Single substitutions in a nanobody designed against a Streptomyces barstar domain-containing protein

The target was a barstar (barnase inhibitor) domain-containing protein from Streptomyces.

Target sequence: MTSPVQLPELPDDGLSGIFDGTVPPGVYRVPSVGPEALLQAQAENWQAAVLDLGGVTDKAGFLDACASGLELPDWFGRNWDALADCLTDLSWWGEPNGYLVLTSGWPDFERAAPEAAEHAAGVFAAAVGYWAVRDAPLATLLG

Starting nanobody, numbered sequentially along the chain: QVQLQESGGGLVQAGGSLRLSCAASGNTSLLREMGWYRQAPGKEREFVAAILLTGRTYYADSVKGRFTISRDNAKNTVYLQMNSLKPEDTAVYYCASGPYHYWGQGTQVTVSS

A model of the two together, with the target as the first chain:
């Protein structure tokens, strides 16, 4: 039985700490996602992707945004288990120093589809845990 | 870098069976998901089956119940058992790893009616 996950806020200047390891990998709320995150990820040899959740109001829309934003493989079946499988594989992203998933529009999505948002956060948290004991961490920033 | 080599293709009558193999060599510590794709003349390459390191499998709807993907991680080899073959299964079958990163050269499967 899974309880709702209370998500921490990323501290100011915490993005640099994600890359250098001084902020633990995790699922964090952020005020917004800007182009600086992608530029810094590229400079740090992290693979980053942005999920555009603008106008997304349900599970199906969220999973569609994942398919395009994460460039998910052809076998992705648009369900939570398949998303979890994809997030614990990531072989199509090469071998970066780490993986970064960013969202745009998370507060509106969470308000519109709170149960889907809770499931999504749980899937992200499980994937973070999977990578935490491996050579490349995963972090997720929900903005 | 990883090299993939398919084998086991050929000509078979409708209703018959074939087993494809895909042997991986090189830096096999990079292998995670492995899968099979196919391309018929004049058509786009399409997904057939995938198997993850965990053993979880995925299939295209057109092959569910007839095809079985499996892997032997000790041998770095992935298999596709194809049963109840139909002429529509005729294609070049490609083995792939990290769906867009490493591809084999393909093996021809021809199913005659």

All structures and effects on binding were computed rather than measured.

The first mutant carried P99V in CDR3, where the nanobody's Pro99 had packed against target Pro73. The modelled interface improved. Val99 kept that contact and also reached target Trp92, while nanobody Glu33 gained a hydrogen bond to target Trp75. The short, branched side chain probably fitted well between the two nonpolar rings of Pro73 and Trp92. This mutant became the best design so far.

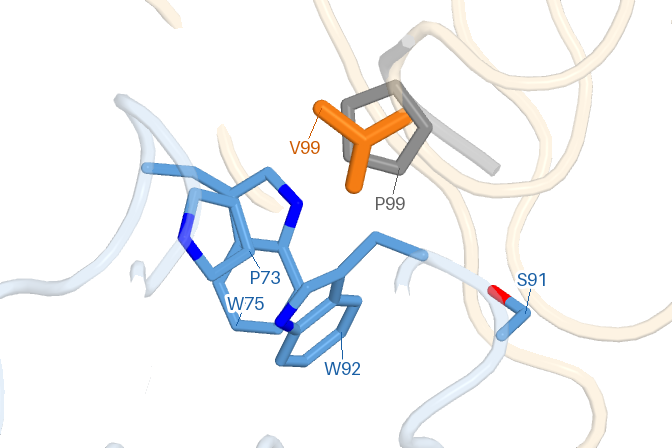
P99V with target Pro73, Trp75, Ser91 and Trp92, showing the old side chain in gray, the new one in orange and target residues in blue. Dashes in these pictures mark polar contacts in a single prediction; the description keeps to bonds found in a majority of the models.

R32S shortened a CDR1 arginine that had hydrogen-bonded to the target's Tyr99 and to the backbone of its Asp89 and Gly94, while lying against Asp89 and Ser91. The modelled interface deteriorated sharply, and no reliable binding pose emerged. Serine presumably lacked both the reach and the multiple hydrogen-bond donors needed to tie these sites together. Arg32 was retained.

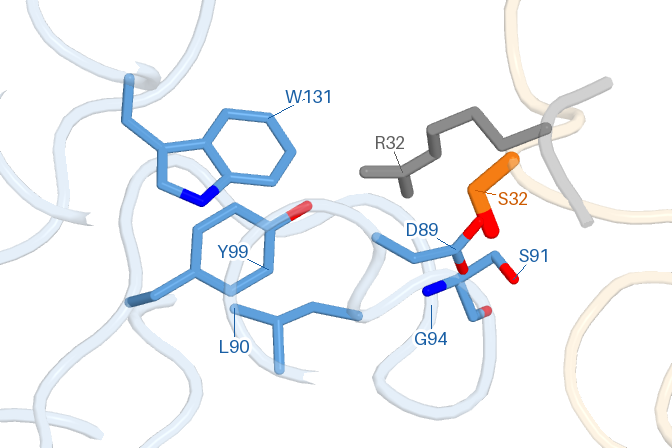
R32S, laid onto the earlier pose, with target Asp89, Leu90, Ser91, Gly94, Tyr99 and Trp131.

G98N added a side chain to a CDR3 glycine that had only grazed target Ser91 and Trp92. The modelled interface was essentially unchanged. Asn98 rested against Ser91, and nanobody His101 came into contact with Trp92. There appeared to be room for a small amide, but the added contacts brought no clear benefit and the substitution was not kept.

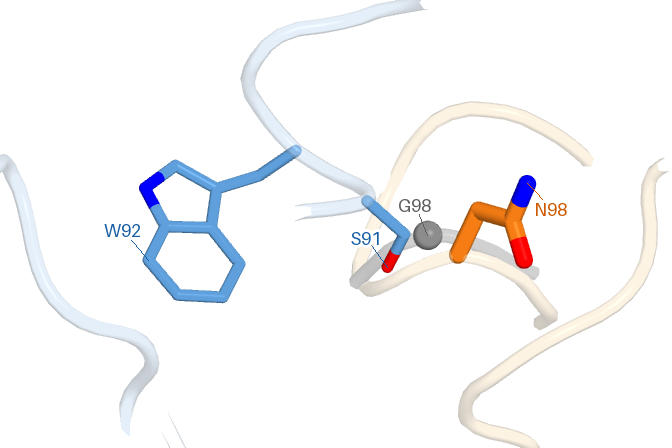
G98N with target Ser91 and Trp92.

In CDR2, Y58F removed the hydroxyl from a tyrosine that had packed against target Trp75 and Asp85 and hydrogen-bonded to the latter. This substitution made the modelled interface deteriorate. Phe58 still met Trp75 but lost both interactions with Asp85, and the bond from nanobody Glu33 to Trp75 also disappeared. The hydroxyl therefore seemed to anchor the ring to the target's carboxylate, and Tyr58 stayed.

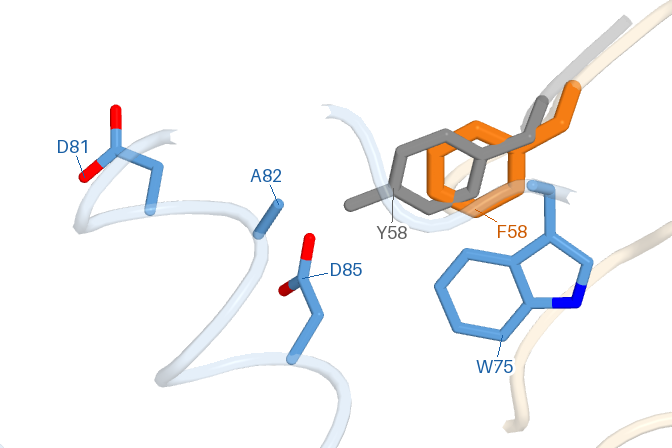
Y58F with target Trp75, Asp81, Ala82 and Asp85.

L30I replaced a CDR1 leucine that lay against target Glu95 with its isomer. The modelled interface neither improved nor deteriorated appreciably. Ile30 made the same contact, suggesting that the exact branching of the side chain mattered little here. The best design so far kept Leu30.

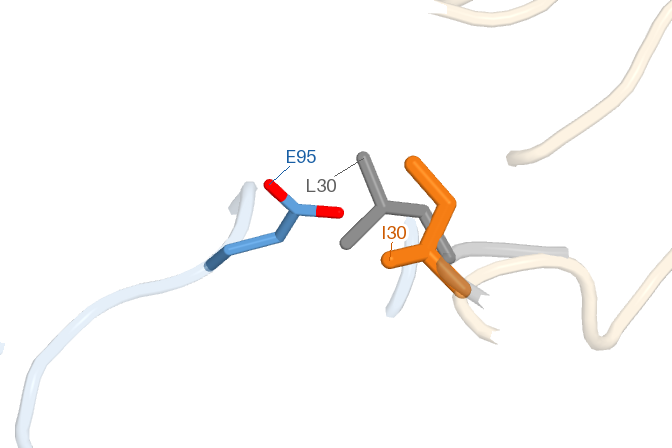
L30I with target Glu95.

A50L enlarged a CDR2 alanine whose methyl group sat against target Trp75. A large deterioration of the modelled interface followed, and the nanobody could not be placed with confidence. Although leucine is often a good partner for tryptophan, alanine probably already filled the available space, so that three more carbons crowded the indole ring. The mutant was discarded.

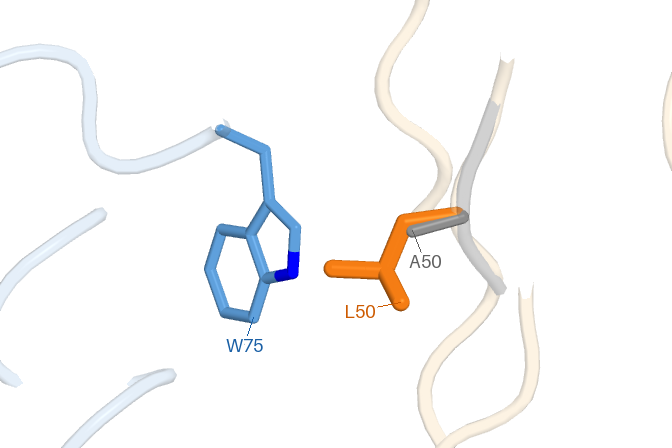
A50L, laid onto the earlier pose, with target Trp75.

V99L lengthened the CDR3 valine that contacted target Pro73 and Trp92. Relative to the best design so far, the modelled interface deteriorated. Leu99 touched only Pro73, and the neighbouring Tyr100 lost a hydrogen bond to target Asp74. Nanobody His101 gained a contact with Trp92 and a hydrogen bond to the backbone of target Ser91, which evidently did not compensate. Since only valine of the three residues tried had touched both rings, shape seemed to matter more than hydrophobic bulk. Val99 remained.

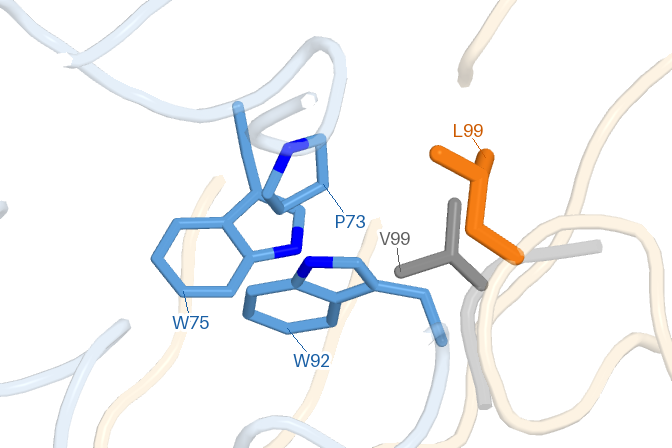
V99L with target Pro73, Trp75 and Trp92.

G98Y placed an aromatic ring at the CDR3 glycine that lay just within reach of target Ser91 and Trp92. The modelled interface deteriorated severely, leaving no dependable pose. A space that had accepted asparagine was probably too small for tyrosine, or the larger residue may have distorted the loop. Gly98 was kept.

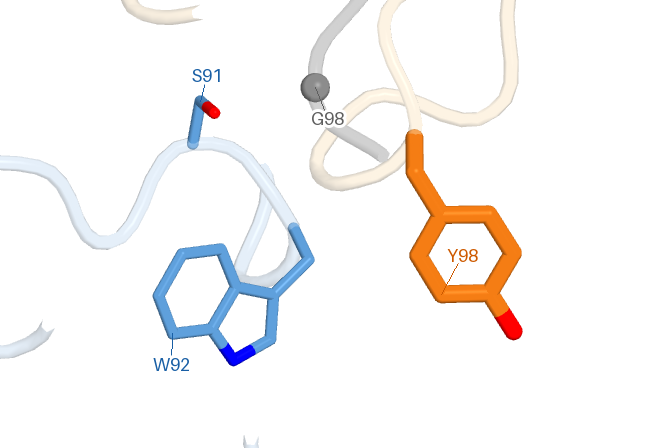
G98Y, laid onto the earlier pose, with target Ser91 and Trp92.

Y58H put a smaller, polar ring in place of the CDR2 tyrosine that linked target Trp75 and Asp85. The deterioration of the modelled interface was large, and the binding geometry became uncertain. Histidine can donate a hydrogen bond, but it may have been too short to reach Asp85 while also offering Trp75 less nonpolar surface. That would explain why it fared worse than phenylalanine. It was not adopted.

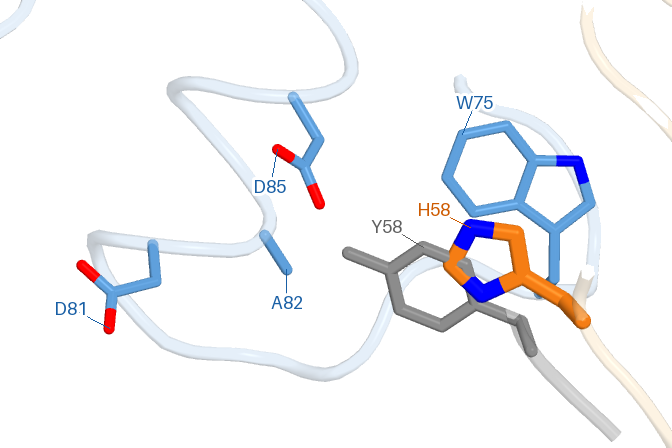
Y58H with target Trp75, Asp81, Ala82 and Asp85.

E33I altered a CDR1 glutamate that packed against target Trp75, hydrogen-bonded to it, and formed a backbone hydrogen bond with target Asp89. With isoleucine, the modelled interface deteriorated markedly and no convincing pose was found. A hydrocarbon side chain cannot accept a hydrogen bond from the indole NH, and branching close to the main chain may also have disturbed the bond to Asp89. Glu33 was left in place.

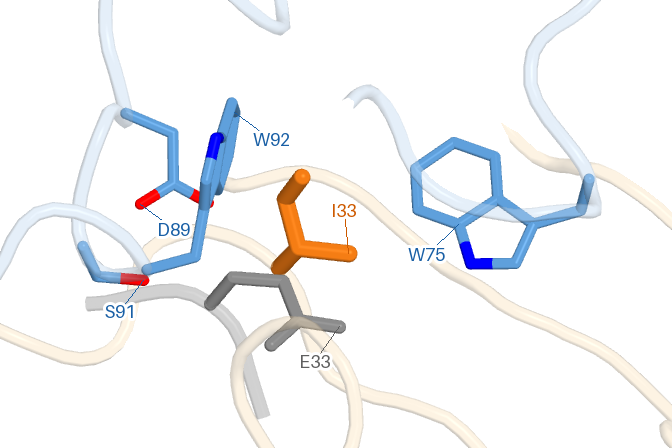
E33I with target Trp75, Asp89, Ser91 and Trp92.

E33F offered an aromatic ring at the same position, where glutamate engaged target Trp75 and Asp89. The modelled interface again deteriorated greatly, with no well-defined complex. Phenylalanine could in principle stack against tryptophan, but it was bulkier than glutamate and, like isoleucine, had no side-chain acceptor. Either property could have accounted for the result, and the mutant was set aside.

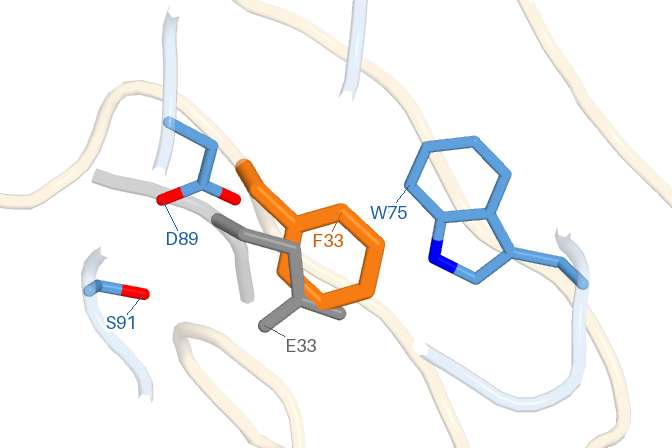
E33F with target Trp75, Asp89 and Ser91.

L52Y exchanged a CDR2 leucine that packed against target Trp75 and Asp85 for a larger residue bearing a hydroxyl. The modelled interface deteriorated steeply, and the mutant yielded no trustworthy pose. The long, rigid ring probably did not fit where leucine had, outweighing any chance of a new hydrogen bond to Asp85. Leu52 was retained.

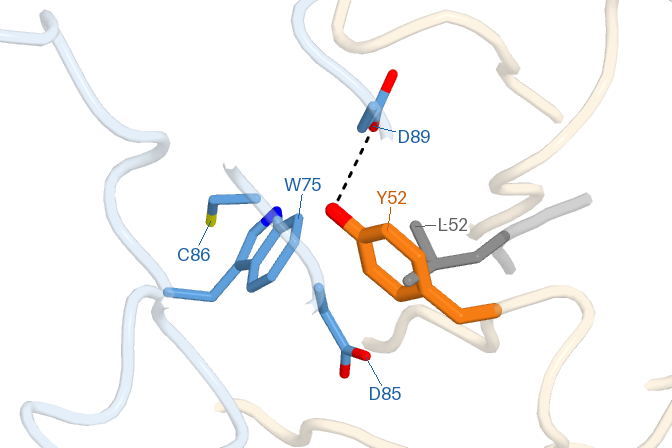
L52Y with target Trp75, Asp85, Cys86 and Asp89.

G98Q introduced a flexible amide at the CDR3 glycine bordering target Ser91 and Trp92. The result was a large deterioration of the modelled interface, without a credible pose. Glutamine is only one methylene longer than the tolerated asparagine, so together with the tyrosine mutant this suggested a tight size limit, although no contacts were available to confirm it. The glycine stayed.

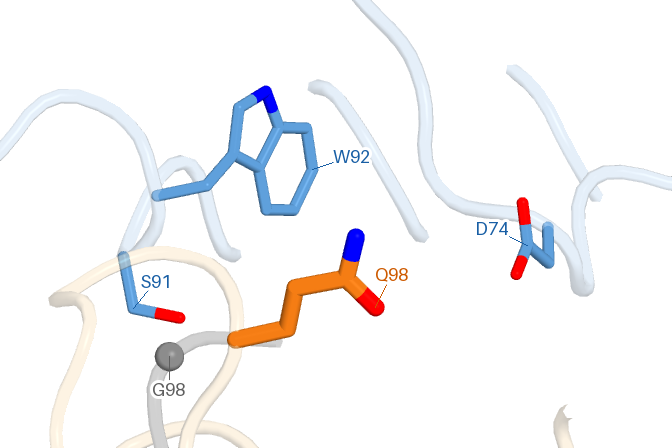
G98Q, laid onto the earlier pose, with target Asp74, Ser91 and Trp92.

E33G removed the CDR1 side chain that touched and hydrogen-bonded to target Trp75, leaving only the backbone that had bonded to target Asp89. The modelled interface deteriorated drastically, and the nanobody's position became unreliable. Because glycine could not have crowded the site, excess bulk was not a sufficient explanation for the losses at this position. The glutamate's own interactions seemed necessary, though added loop flexibility may have contributed. The substitution was dropped.

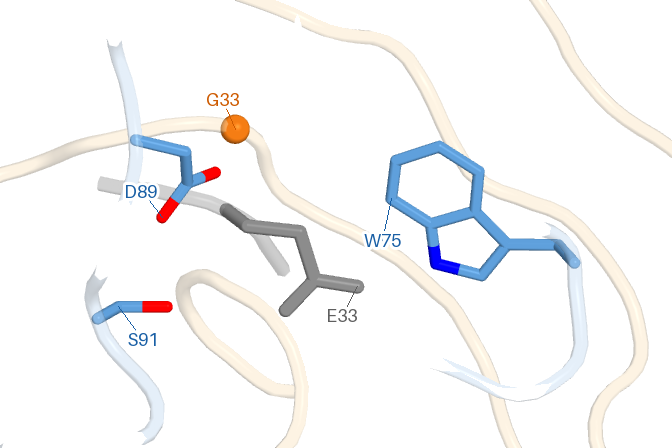
E33G with target Trp75, Asp89 and Ser91.

Y100K placed a positive charge in CDR3, where Tyr100 had hydrogen-bonded to target Asp74. Here the modelled interface improved. Lys100 formed a salt bridge with the same aspartate, and a charged amine on a flexible chain was probably a better partner for the carboxylate than a neutral hydroxyl. The mutant, carrying P99V and Y100K, became the best design so far.

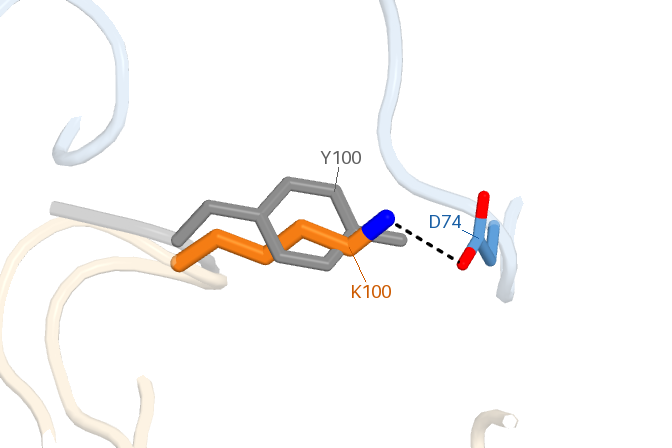
Y100K with target Asp74.

Y58Q substituted an amide for the CDR2 tyrosine, which in this design still lay against target Trp75 and hydrogen-bonded to target Asp85. The modelled interface deteriorated heavily, and no pose could be assigned with confidence. Glutamine could donate a hydrogen bond but lacked a ring to set against Trp75. The three substitutions here suggested that both tyrosine's ring and its well-placed hydroxyl mattered, and Tyr58 was kept.

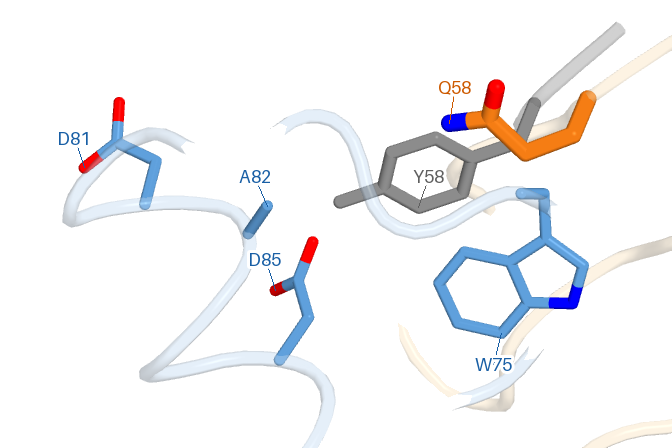
Y58Q with target Trp75, Asp81, Ala82 and Asp85.

E33L replaced the CDR1 glutamate that bonded to target Trp75 and Asp89 with a nonpolar residue of similar size. Once more the modelled interface deteriorated sharply, leaving the complex poorly defined. Leucine avoided the near-backbone branching of isoleucine, the bulk of phenylalanine and the flexibility of glycine. All four lacked the carboxylate, making its loss the likeliest common cause. Glu33 was preserved.

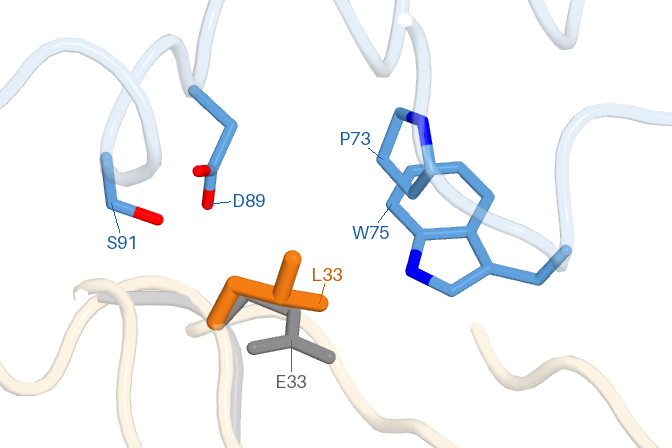
E33L, laid onto the earlier pose, with target Pro73, Trp75, Asp89 and Ser91.

H101R lengthened a CDR3 residue that, in the best design so far, made only marginal contact with target Gly94 and Glu95. The substitution improved the modelled interface. Arg101 packed against target Trp92 and Gly94 and formed a salt bridge with Glu95. Its length and stable positive charge probably let it lie along the surface and reach a carboxylate that histidine had hardly engaged. It was carried forward.

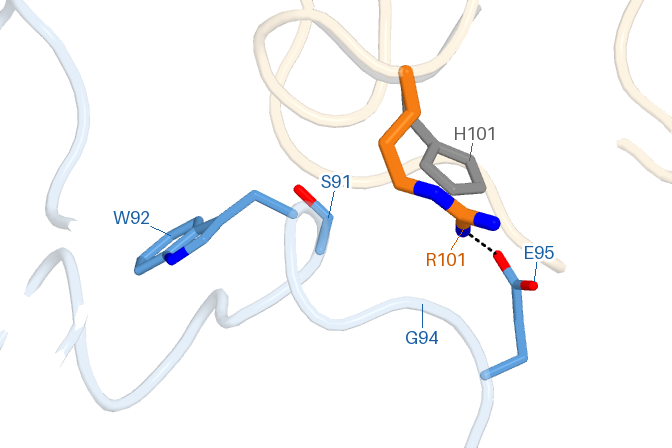
H101R with target Ser91, Trp92, Gly94 and Glu95.

The best design overall combined P99V, Y100K and H101R, three consecutive substitutions in CDR3. Its modelled interface was greatly improved over that of the starting nanobody and was predicted with confidence.

Final sequence: QVQLQESGGGLVQAGGSLRLSCAASGNTSLLREMGWYRQAPGKEREFVAAILLTGRTYYADSVKGRFTISRDNAKNTVYLQMNSLKPEDTAVYYCASGVKRYWGQGTQVTVSS

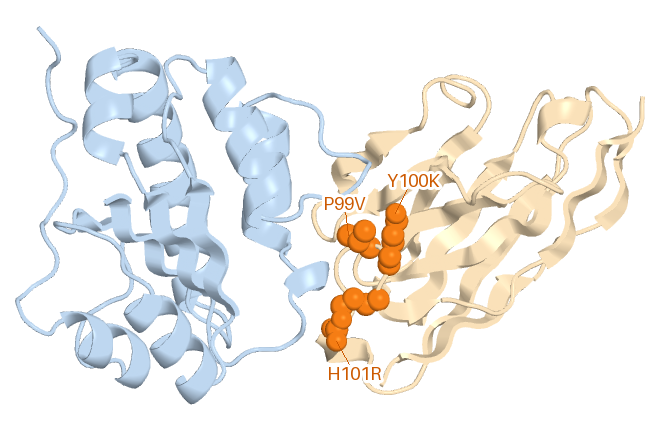
The whole final complex, with the target in pale blue, the nanobody in pale orange and the side chains that differ from the start as orange spheres.

Overall, the predictions favored a close fit around target Trp75, which was contacted by nanobody Glu33, Ala50, Leu52, Tyr58 and the framework residue Phe47. This region preferred a carboxylate at nanobody position 33, a small side chain at 50, a medium aliphatic one at 52, and tyrosine at 58 to link Trp75 with target Asp85. Arginine was favored at 32 for its hydrogen bonds to the target's backbone and Tyr99. Phe47 and nanobody Arg56, which formed a salt bridge with Asp85, were not varied, while position 30 accepted leucine or isoleucine.

In CDR3, the predictions favored compact valine at 99 against target Pro73 and Trp92, and long, positively charged side chains at 100 and 101 to pair with target Asp74 and Glu95. They argued against added bulk at nanobody positions 50 and 52, leucine at 99, residues larger than asparagine at 98, and giving up the hydrogen-bonding side chains of Arg32, Glu33 or Tyr58.